The target is the IPT/TIG domain of mouse nuclear factor of activated T-cells, cytoplasmic 4.

Target sequence: PQVETYSPSACSVRGGEELVLTGSNFLPDSKVVFIERGPDGKLQWEEEAAVNRLQSSEVTLTLTIPEYSNKRVSRPVQVYFYVSNGRRKRSPTQSFKF

Starting antibody Fv, numbered sequentially along each chain: VH: QVQLTESGPGLVAPSQSLSITCTVSGFSLTTNRVHWVRQPPGKGLEWLVVIWGSGATFYNSALKSRLSISKDNSKSQVFLKMNSLQTDDTAMYYCARKLLDNYWGQGTTLTVSS VL: DIELTQSPATLSVTPGDSVSLSCRASQSVKISLHWYQQKSHESPRLLIKYASKLESGIPSRFSGSGSGTDFTLSINSVETEDFGMYFCQQLGPDTATFGGGTKLEIK

Predicted starting complex, target first:
């Protein structure tokens, strides 16, 4: 799968807002996964977002941004997301901020 | 300009099948989804089904056994079929391009009565 | 699964009044709650997305608020064209649910 554009690029740490991705090769069972890595490169957070199939297609994924793990941040947190169609079938990661 | 227009039989007897058509213009069915939503007289709206540009479909689980959706991309038409009609299926039936948007058809009335 | 309860069922007002319409969800929907207007013999018209985001072309006298389970649509200084039905809608991953509606009518 490929992500060409997305909106928004930032959200409250409480999540629950809509994220719309435009791209290609999205499937009915496509998953969107948010990740954060620490300064040592180790995975600090990983969360699968809820994809809304009623508002999605092969070229558009609409999803609910998940709640971030720390609701008491004092500055924006850099995270990433990608689209997965299964093992080794992942989009490049995309930048996102809480 | 985007338009959706529903057409159907109007009156159908109980236990029969419904077939209604949504004719669209101003967008391609190969790259856009279409929903069906109904509204019984004097009541709220009920979502029925969506078909993706590829033909993938998702149904309201309460009605899934009686519903099917299909389309003809070259004719810009989407078809809704519902089997085993009952009087409580009487409603206005709408097609819509998006649920969180203003691209809805005008609706077509179905009355299920003997 | 998720039920949306709208209140009141009917609200009778005079043009110029300010009103609030309530929608309560049976469990948290966070901000995935949307509002539609439907006038007699017309298809639904989207007013508010995601609890509070006003749709383009909708007059600023409409506003929405709330999160979780309790949501409000407010109309500041009702105009004659505002009379009709108002529905809330929840949009989940695999389902869409609409409330039963509130009728806004002239007193």
């Amino acid at each position: 799968p490929q992500v060409e554009t997305y909106s928004p690029s930032a959200c409250s740490v409480r999540g629950g807002e809509e994220l719309v991705l435009t791209g290609s090769n999205f499937l009915p069972d496509s998953k969107v996964v948010f990740i954060e890595r620490g300064p040592d490169g180790k995975l600090q957070w990983e969360e699968e977002a809820a994809v809304n199939r009623l508002q999605s297609s092969e070229v558009t994924l609409t999803l609910t941004i998940p709640e971030y793990s720390n609701k008491r941040v004092s500055r924006p947190v850099q995270v990433y997301f990608y689209v997965s169609n299964g093992r080794r079938k992942r989009s490049p990661t995309q930048s996102f901020k809480f | 300009q985007v338009q959706l227009t529903e057409s159907g039989p109007g009156l159908v007897a109980p236990s029969q099948s419904l077939s209604i058509t949504c004719t669209v213009s101003g967008f391609s069915l190969t790259t856009n989804r279409v929903h069906w939503v109904r509204q019984p007289p004097g009541k709220g709206l009920e979502w029925l089904v969506v078909i993706w540009g590829s033909g993938a479909t998702f149904y309201n689980s309460a009605l899934k056994s009686r519903l099917s959706i299909s389309k003809d991309n070259s004719k810009s038409q989407v078809f809704l079929k519902m089997n085993s009609l009952q009087t409580d299926d009487t409603a206005m039936y709408y097609c819509a391009r998006k649920l969180l948007d203003n691209y809805w058809g005008q609706g077509t009335t179905l009355t299920v009565s003997s | 699964d998720i039920e949306l309860t709208q209140s009141p069922a009917t609200l009778s007002v005079t043009p110029g009044d300010s009103v609030s319409l309530s929608c309560r969800a049976s469990q948290s929907v966070k901000i995935s709650l949307h509002w539609y207007q439907q006038k007699s013999h017309e298809s639904p018209r989207l007013l508010i997305k995601y609890a509070s985001k006003l749709e383009s072309g909708i007059p600023s006298r409409f506003s929405g608020s709330g999160s979780g389970t309790d949501f409000t649509l407010s109309i500041n200084s009702v105009e004659t064209e505002d009379f009709g039905m108002y529905f809330c809608q929840q949009l989940g991953p695999d389902t869409a649910t609409f409330g039963g509606g509130t009728k806004l009518e002239i007193k």

All structures and binding outcomes here are predicted from models of the complex, and none is measured.

How would you classify the effect of heavy-chain Phe58→Trp + heavy-chain Lys98→Thr + light-chain Ile31→Lys on affinity: enhancing, neutral or detrimental? Neutral, in the prediction, so the starting design remains the parent. Heavy-chain Trp58 keeps phenylalanine's packing on target Arg53 but loses Pro28, and heavy-chain position 98 has no steady contact either way. Light-chain Lys31 only grazes target Gly16, where isoleucine lay against Gly16 and Glu17. Elsewhere, heavy-chain Leu100 gains target Gln55 while light-chain Leu91 releases target Asn52 and Leu54.

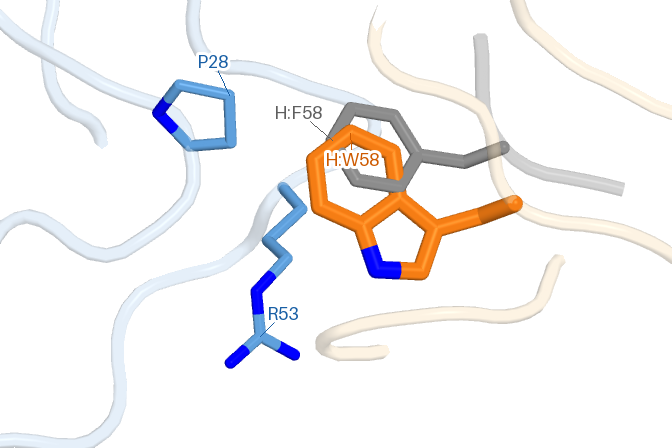
Heavy-chain Phe58→Trp is shown with target Pro28 and Arg53, with the old side chain gray, the new one orange and target residues blue. Throughout, dashed lines are the polar contacts of just the one model drawn; the discussion ignores those that don't recur across predictions.

Does heavy-chain His35→Leu + light-chain Ser32→Glu give the target a stronger partner than the parent? Yes, a stronger one is predicted, and this variant becomes the parent. Heavy-chain Leu35 gives up histidine's hydrogen bond to the backbone of target Leu54 but still packs against that residue, a natural hydrophobic pairing. Heavy-chain Arg33 loses its bond to the same backbone. In CDR-L1, serine had no steady contact, whereas the longer Glu32 hydrogen-bonds to target Thr64. That reach may help, though the two mutations cannot be credited separately.

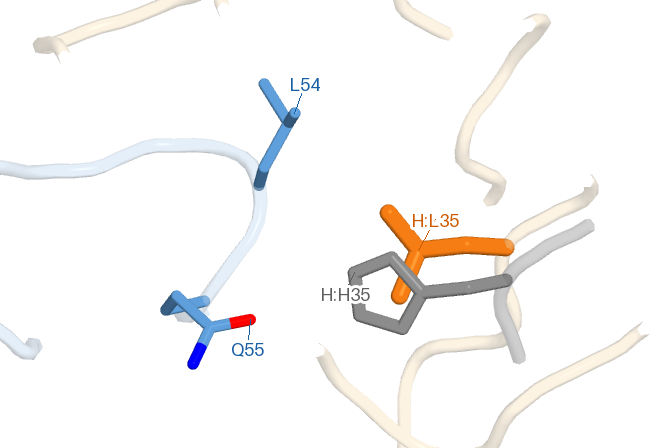
Heavy-chain His35→Leu is shown with target Leu54 and Gln55.

If heavy-chain Thr31→Met + heavy-chain Val50→Thr + heavy-chain Phe58→Glu + light-chain Pro93→His were built, would it beat the parent? Probably not; it is expected to fall far short, with no reliable placement on the target. In the parent, heavy-chain Thr31 is peripheral, but Val50 packs on target Leu54 and Phe58 on target Pro28 and Arg53. Light-chain Pro93 pairs its backbone with that of target Arg53. Making hydrophobic contacts polar while removing a rigid proline plausibly unsettles the grip on this target loop.

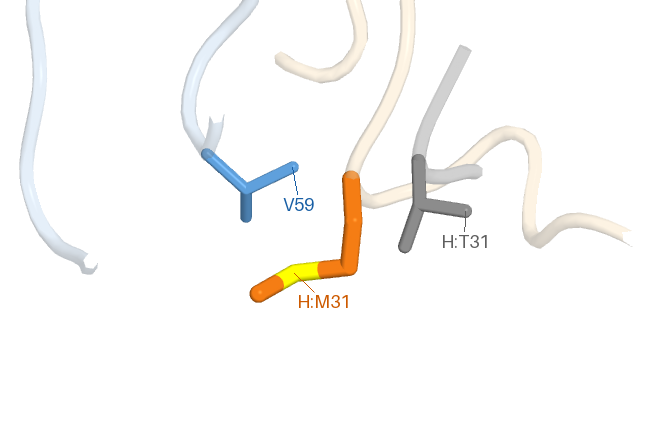
Heavy-chain Thr31→Met is shown with target Val59.

Is light-chain Tyr50→His + light-chain Ala96→Asp enhancing, neutral or detrimental? Strongly detrimental, by prediction, and the parent stays. Light-chain Tyr50 had rested on target Glu18, and Ala96 had just brushed target Leu54. The variant's docking is too uncertain to read new contacts, but histidine offers a smaller ring, and aspartate could bury a charge beside a hydrophobic side chain.

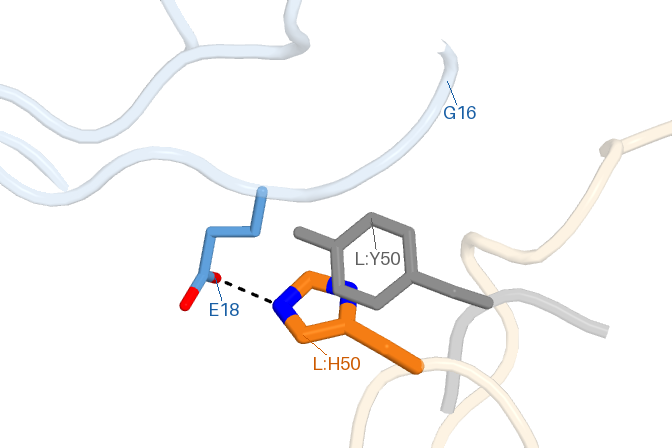
Light-chain Tyr50→His is shown with target Gly16 and Glu18.

Would the target find a stronger partner in heavy-chain Phe58→Leu + light-chain Ile31→Phe + light-chain Glu32→Tyr + light-chain Asp94→Asn? No, a much weaker one in the model, which finds no convincing complex. Target Arg53 stands to lose both the ring of heavy-chain Phe58 and its salt bridge with light-chain Asp94, since asparagine is uncharged. Bulky rings also replace the light-chain residues touching target Gly16 and Thr64. Either the lost pairing or crowding could be responsible.

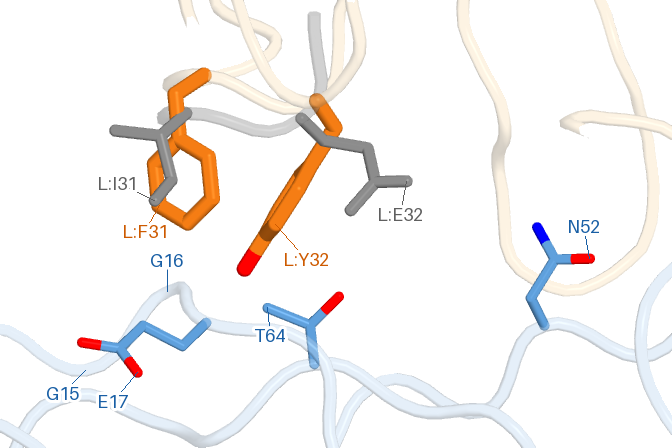
Light-chain Glu32→Tyr and Ile31→Phe are shown with target Gly15, Gly16, Glu17, Asn52 and Thr64.

Suppose heavy-chain Gly53→Ser + light-chain Leu91→Met + light-chain Thr95→Ile were made: would it outdo the parent? Probably not; it is predicted to trail badly, without a settled binding position. Heavy-chain Gly53 bonds through its backbone to target Glu58, and adding a side chain may distort that part of CDR-H2. Light-chain Leu91 packs on target Asn52 and Gln55, while Thr95 skims target Leu54, so their replacements might also fit poorly.

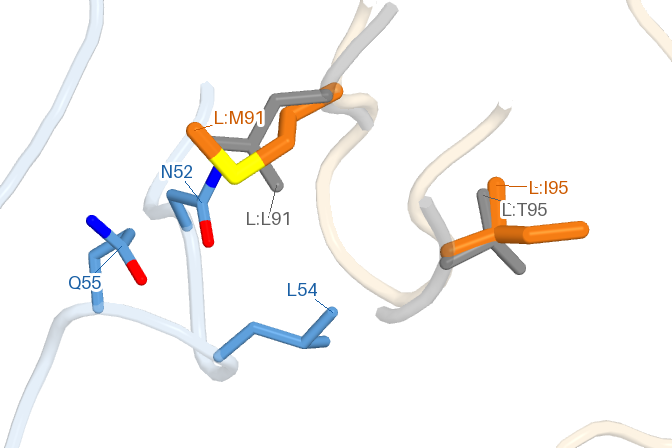
Light-chain Leu91→Met and Thr95→Ile are shown with target Asn52, Leu54 and Gln55.

How would you class heavy-chain Leu99→Ile alone: enhancing, neutral or detrimental? Enhancing, in the computed comparison, and it is carried forward. This CDR-H3 residue keeps its backbone hydrogen bond to target Gln55, and now also packs on target Leu54 and bonds with it backbone to backbone. Heavy-chain Leu100 gains a backbone bond to target Gln55, although hydrogen bonds from heavy-chain Trp52 to target Ser56 and light-chain Gly92 to target Asn52 disappear. Isoleucine branches closer to the backbone than leucine, which may seat the loop more snugly.

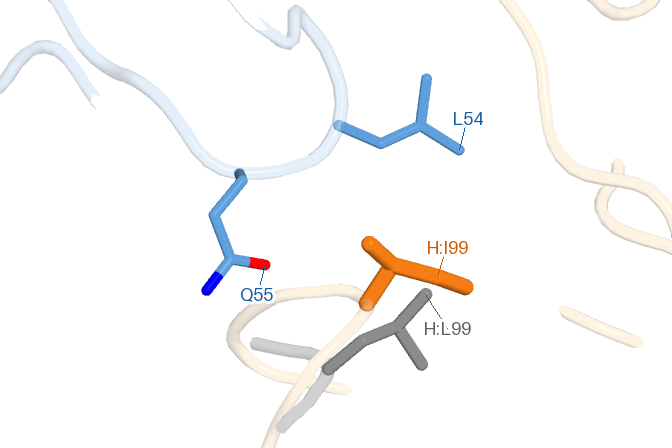
Heavy-chain Leu99→Ile is shown with target Leu54 and Gln55.

Can you tell whether heavy-chain Ser54→Lys + heavy-chain Ile99→Asp + light-chain Ile31→Leu + light-chain Gly92→Asn makes a stronger partner? It makes a far weaker one, the prediction says, with no dependable docking. Heavy-chain Ser54 had hydrogen-bonded to target Glu58; lysine has a complementary charge but may be too long for so close a contact. Heavy-chain Asp99 puts a charge where isoleucine packed on target Leu54, another likely cost. The light-chain mutations alter lighter contacts with target Gly16 and Asn52.

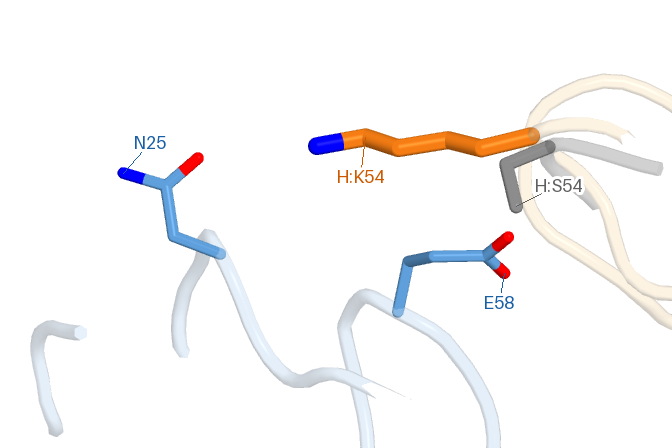
Heavy-chain Ser54→Lys is shown with target Asn25 and Glu58.

Once built, would heavy-chain Leu35→Phe + heavy-chain Leu100→Ile + light-chain Glu32→Ala + light-chain Tyr50→Leu bind better than the parent? Probably not; it is modelled as far worse, and its position on the target is unresolved. Light-chain Ala32 cannot make glutamate's hydrogen bond to target Thr64, and Leu50 removes the ring lying on target Glu18. Heavy-chain Phe35 adds bulk near target Leu54, and Ile100 reshapes a residue holding target Gln55. Any of these could contribute.

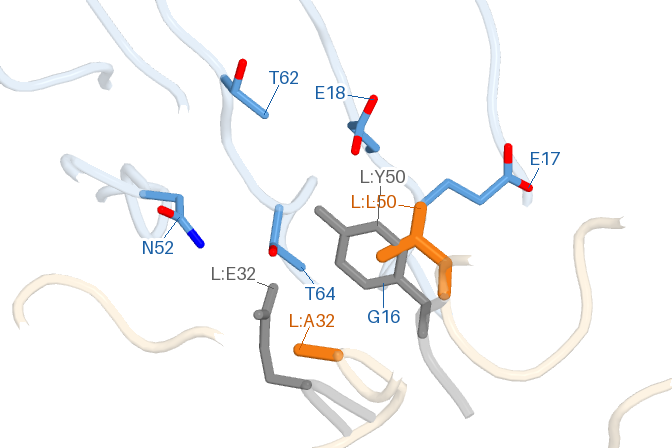
Light-chain Tyr50→Leu and Glu32→Ala are shown with target Gly16, Glu17, Glu18, Asn52, Thr62 and Thr64.

Where does heavy-chain Trp52→Ser + heavy-chain Lys98→Arg + heavy-chain Ile99→Leu + light-chain Pro93→Thr belong: enhancing, neutral or detrimental? Its predicted effect is severely detrimental, leaving no trustworthy complex. Heavy-chain Trp52 spans target Leu27, Pro28, Arg53 and Ser56 through Glu58, a surface serine cannot cover, so it is the leading suspect. The variant also undoes the favorable heavy-chain isoleucine, changes the lysine against target Gln55 and removes the proline beside target Arg53.

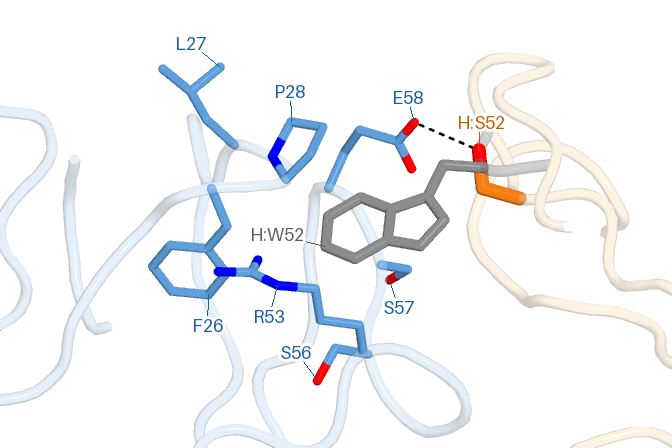
Heavy-chain Trp52→Ser is shown with target Phe26, Leu27, Pro28, Arg53, Ser56, Ser57 and Glu58.

Does light-chain Glu55→Val + light-chain Leu91→Asn offer the target a stronger partner? No, a much weaker one is predicted, with no clear binding arrangement. Light-chain Glu55 has no steady target contact, while Leu91 packs on target Asn52 and Leu54. A smaller, polar asparagine may give up some of that packing in this parent, but the old contacts hardly explain so large a drop.

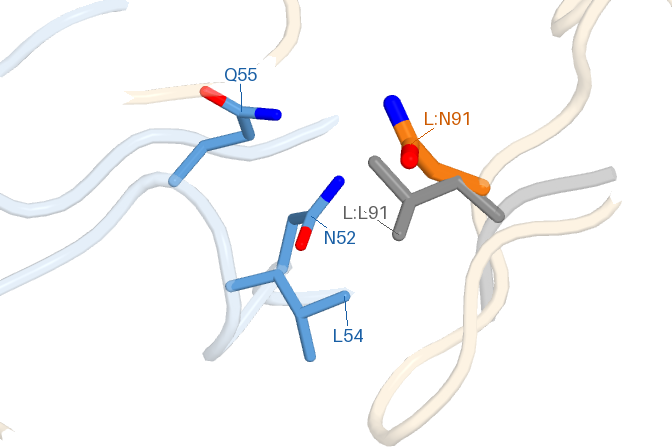
Light-chain Leu91→Asn is shown with target Asn52, Leu54 and Gln55.

Assuming heavy-chain Phe58→Trp + light-chain Lys30→Leu + light-chain Ile31→Lys were built, would it beat the parent? Most likely yes, according to the model, and it becomes the new parent. Heavy-chain position 58 still packs on target Arg53, and light-chain position 31 on target Gly16. Light-chain Leu30 now lies against target Gly16 and Glu67, where lysine had no steady contact, and light-chain Tyr50 gains target Glu17. The leucine's added surface is a tempting explanation, since the other mutations appeared in the neutral first variant, but that had a different parent and a different third mutation.

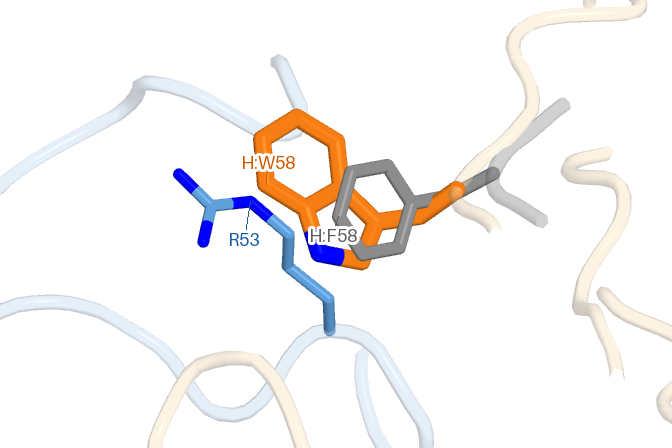
Heavy-chain Phe58→Trp is shown with target Arg53.

Would you call heavy-chain Arg33→Phe + light-chain Gly92→Tyr + light-chain Pro93→Gly enhancing, neutral or detrimental? Heavily detrimental, as computed, with the docking left in doubt. Heavy-chain Arg33 packs on target Gln55 and hydrogen-bonds to the backbone of target Ser56, a bond phenylalanine's ring cannot make. In CDR-L3, tyrosine adds bulk near target Asn52, and glycine may loosen the backbone that pairs with target Arg53.

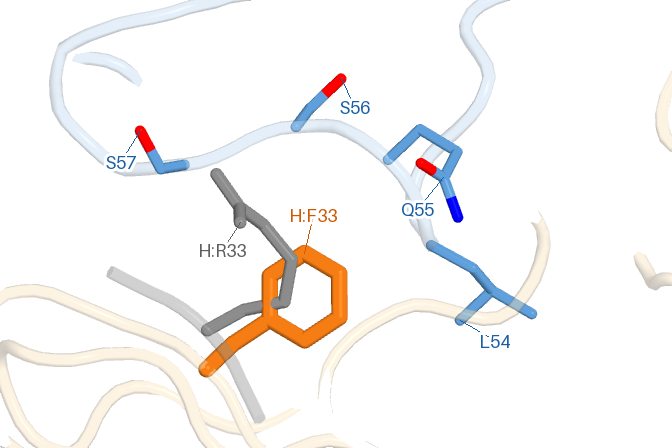
Heavy-chain Arg33→Phe is shown with target Leu54, Gln55, Ser56 and Ser57.

Is heavy-chain Asn32→Asp + heavy-chain Lys98→Thr + light-chain Glu55→Val + light-chain Leu91→Asn a stronger partner for the target than the parent? Yes, it is predicted to be stronger, and all four mutations are kept. Heavy-chain position 32 and light-chain position 55 have no steady contact before or after. Heavy-chain Thr98 still packs on target Gln55, and light-chain Asn91 keeps target Asn52 but loses Leu54. Heavy-chain Trp52 regains its bond to target Ser56 and light-chain Leu30 reaches target Pro66, while light-chain Glu32 loses its bond to target Thr64 and light-chain Lys49 its salt bridge to target Glu18. These trades do not clearly explain the gain. The same light-chain pair fared badly on an earlier parent, so its effect appears to depend on the surrounding sequence.

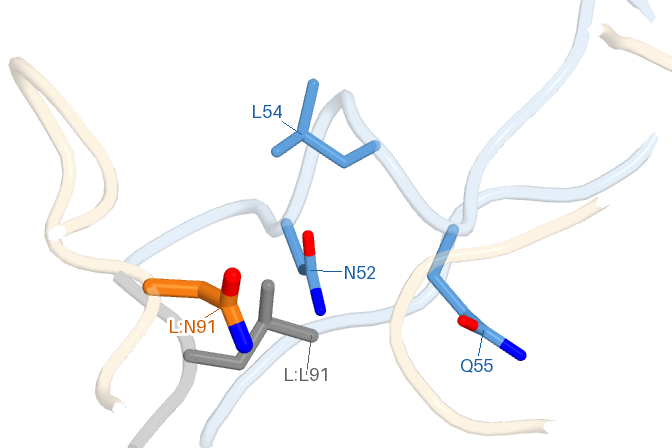
Light-chain Leu91→Asn is shown with target Asn52, Leu54 and Gln55.

If someone made heavy-chain Trp52→Tyr + heavy-chain Ser54→Asp + heavy-chain Ala56→Glu + light-chain Gly92→Arg, would it surpass the parent? Probably not; it is expected to lag far behind, with no credible fit. Heavy-chain Tyr52 shrinks the broad tryptophan contact, Asp54 brings a negative charge toward target Glu58, and Glu56 replaces a small residue packed on target Pro28. Light-chain Arg92 adds bulk where glycine grazed target Val51. Repulsion and crowding are both plausible causes.

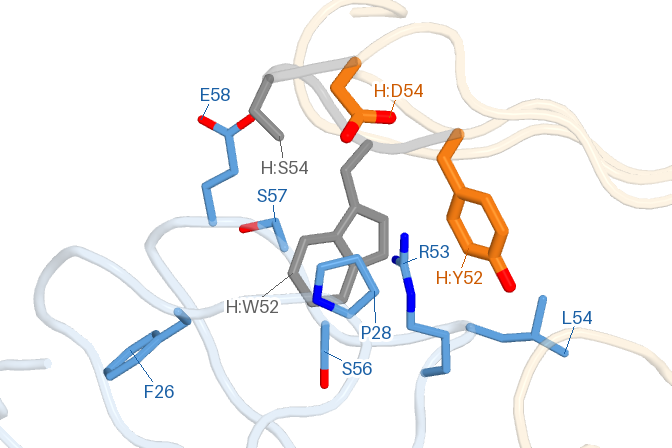
Heavy-chain Trp52→Tyr and Ser54→Asp are shown with target Phe26, Pro28, Arg53, Leu54, Ser56, Ser57 and Glu58.

The best design carries heavy-chain Asn32→Asp + His35→Leu + Phe58→Trp + Lys98→Thr + Leu99→Ile and light-chain Lys30→Leu + Ile31→Lys + Ser32→Glu + Glu55→Val + Leu91→Asn. It is predicted to bind far better than the start, with a confidently modelled interface.

Final sequence: VH: QVQLTESGPGLVAPSQSLSITCTVSGFSLTTDRVLWVRQPPGKGLEWLVVIWGSGATWYNSALKSRLSISKDNSKSQVFLKMNSLQTDDTAMYYCARTILDNYWGQGTTLTVSS VL: DIELTQSPATLSVTPGDSVSLSCRASQSVLKELHWYQQKSHESPRLLIKYASKLVSGIPSRFSGSGSGTDFTLSINSVETEDFGMYFCQQNGPDTATFGGGTKLEIK

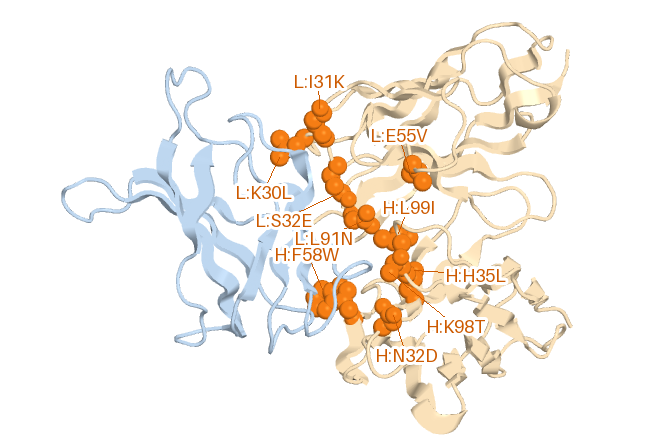
The final complex shows the target in pale blue and the binder in pale orange, with side chains that differ from the start as orange spheres.

What, then, does this target want? The predictions favor a close grip on its loop from Asn52 to Glu58. Target Leu54 suits hydrophobic neighbors: heavy-chain Trp47, Val50 and Ile99, the last being the only mutation shown to help on its own. Heavy-chain Trp52 supplies broad aromatic cover, and an aromatic residue at heavy-chain 58 meets target Pro28 and Arg53. Heavy-chain Arg33 and Leu100 and light-chain Pro93 anchor the loop with hydrogen bonds, while small heavy-chain residues at 53, 54 and 56 leave room for target Glu58 and Pro28. At a second patch, the favored design sets light-chain Leu30 and Lys31 against target Gly16, Glu32 against Thr64, and Tyr50 against Glu17 and Glu18.

The predictions argue against placing charge beside target Leu54 or an acid beside target Glu58, shrinking heavy-chain Trp52 or light-chain Tyr50, enlarging light-chain Gly92, and replacing light-chain Pro93. Each warning comes from mutations made in combination, so treat it as a caution that may shift with the parent.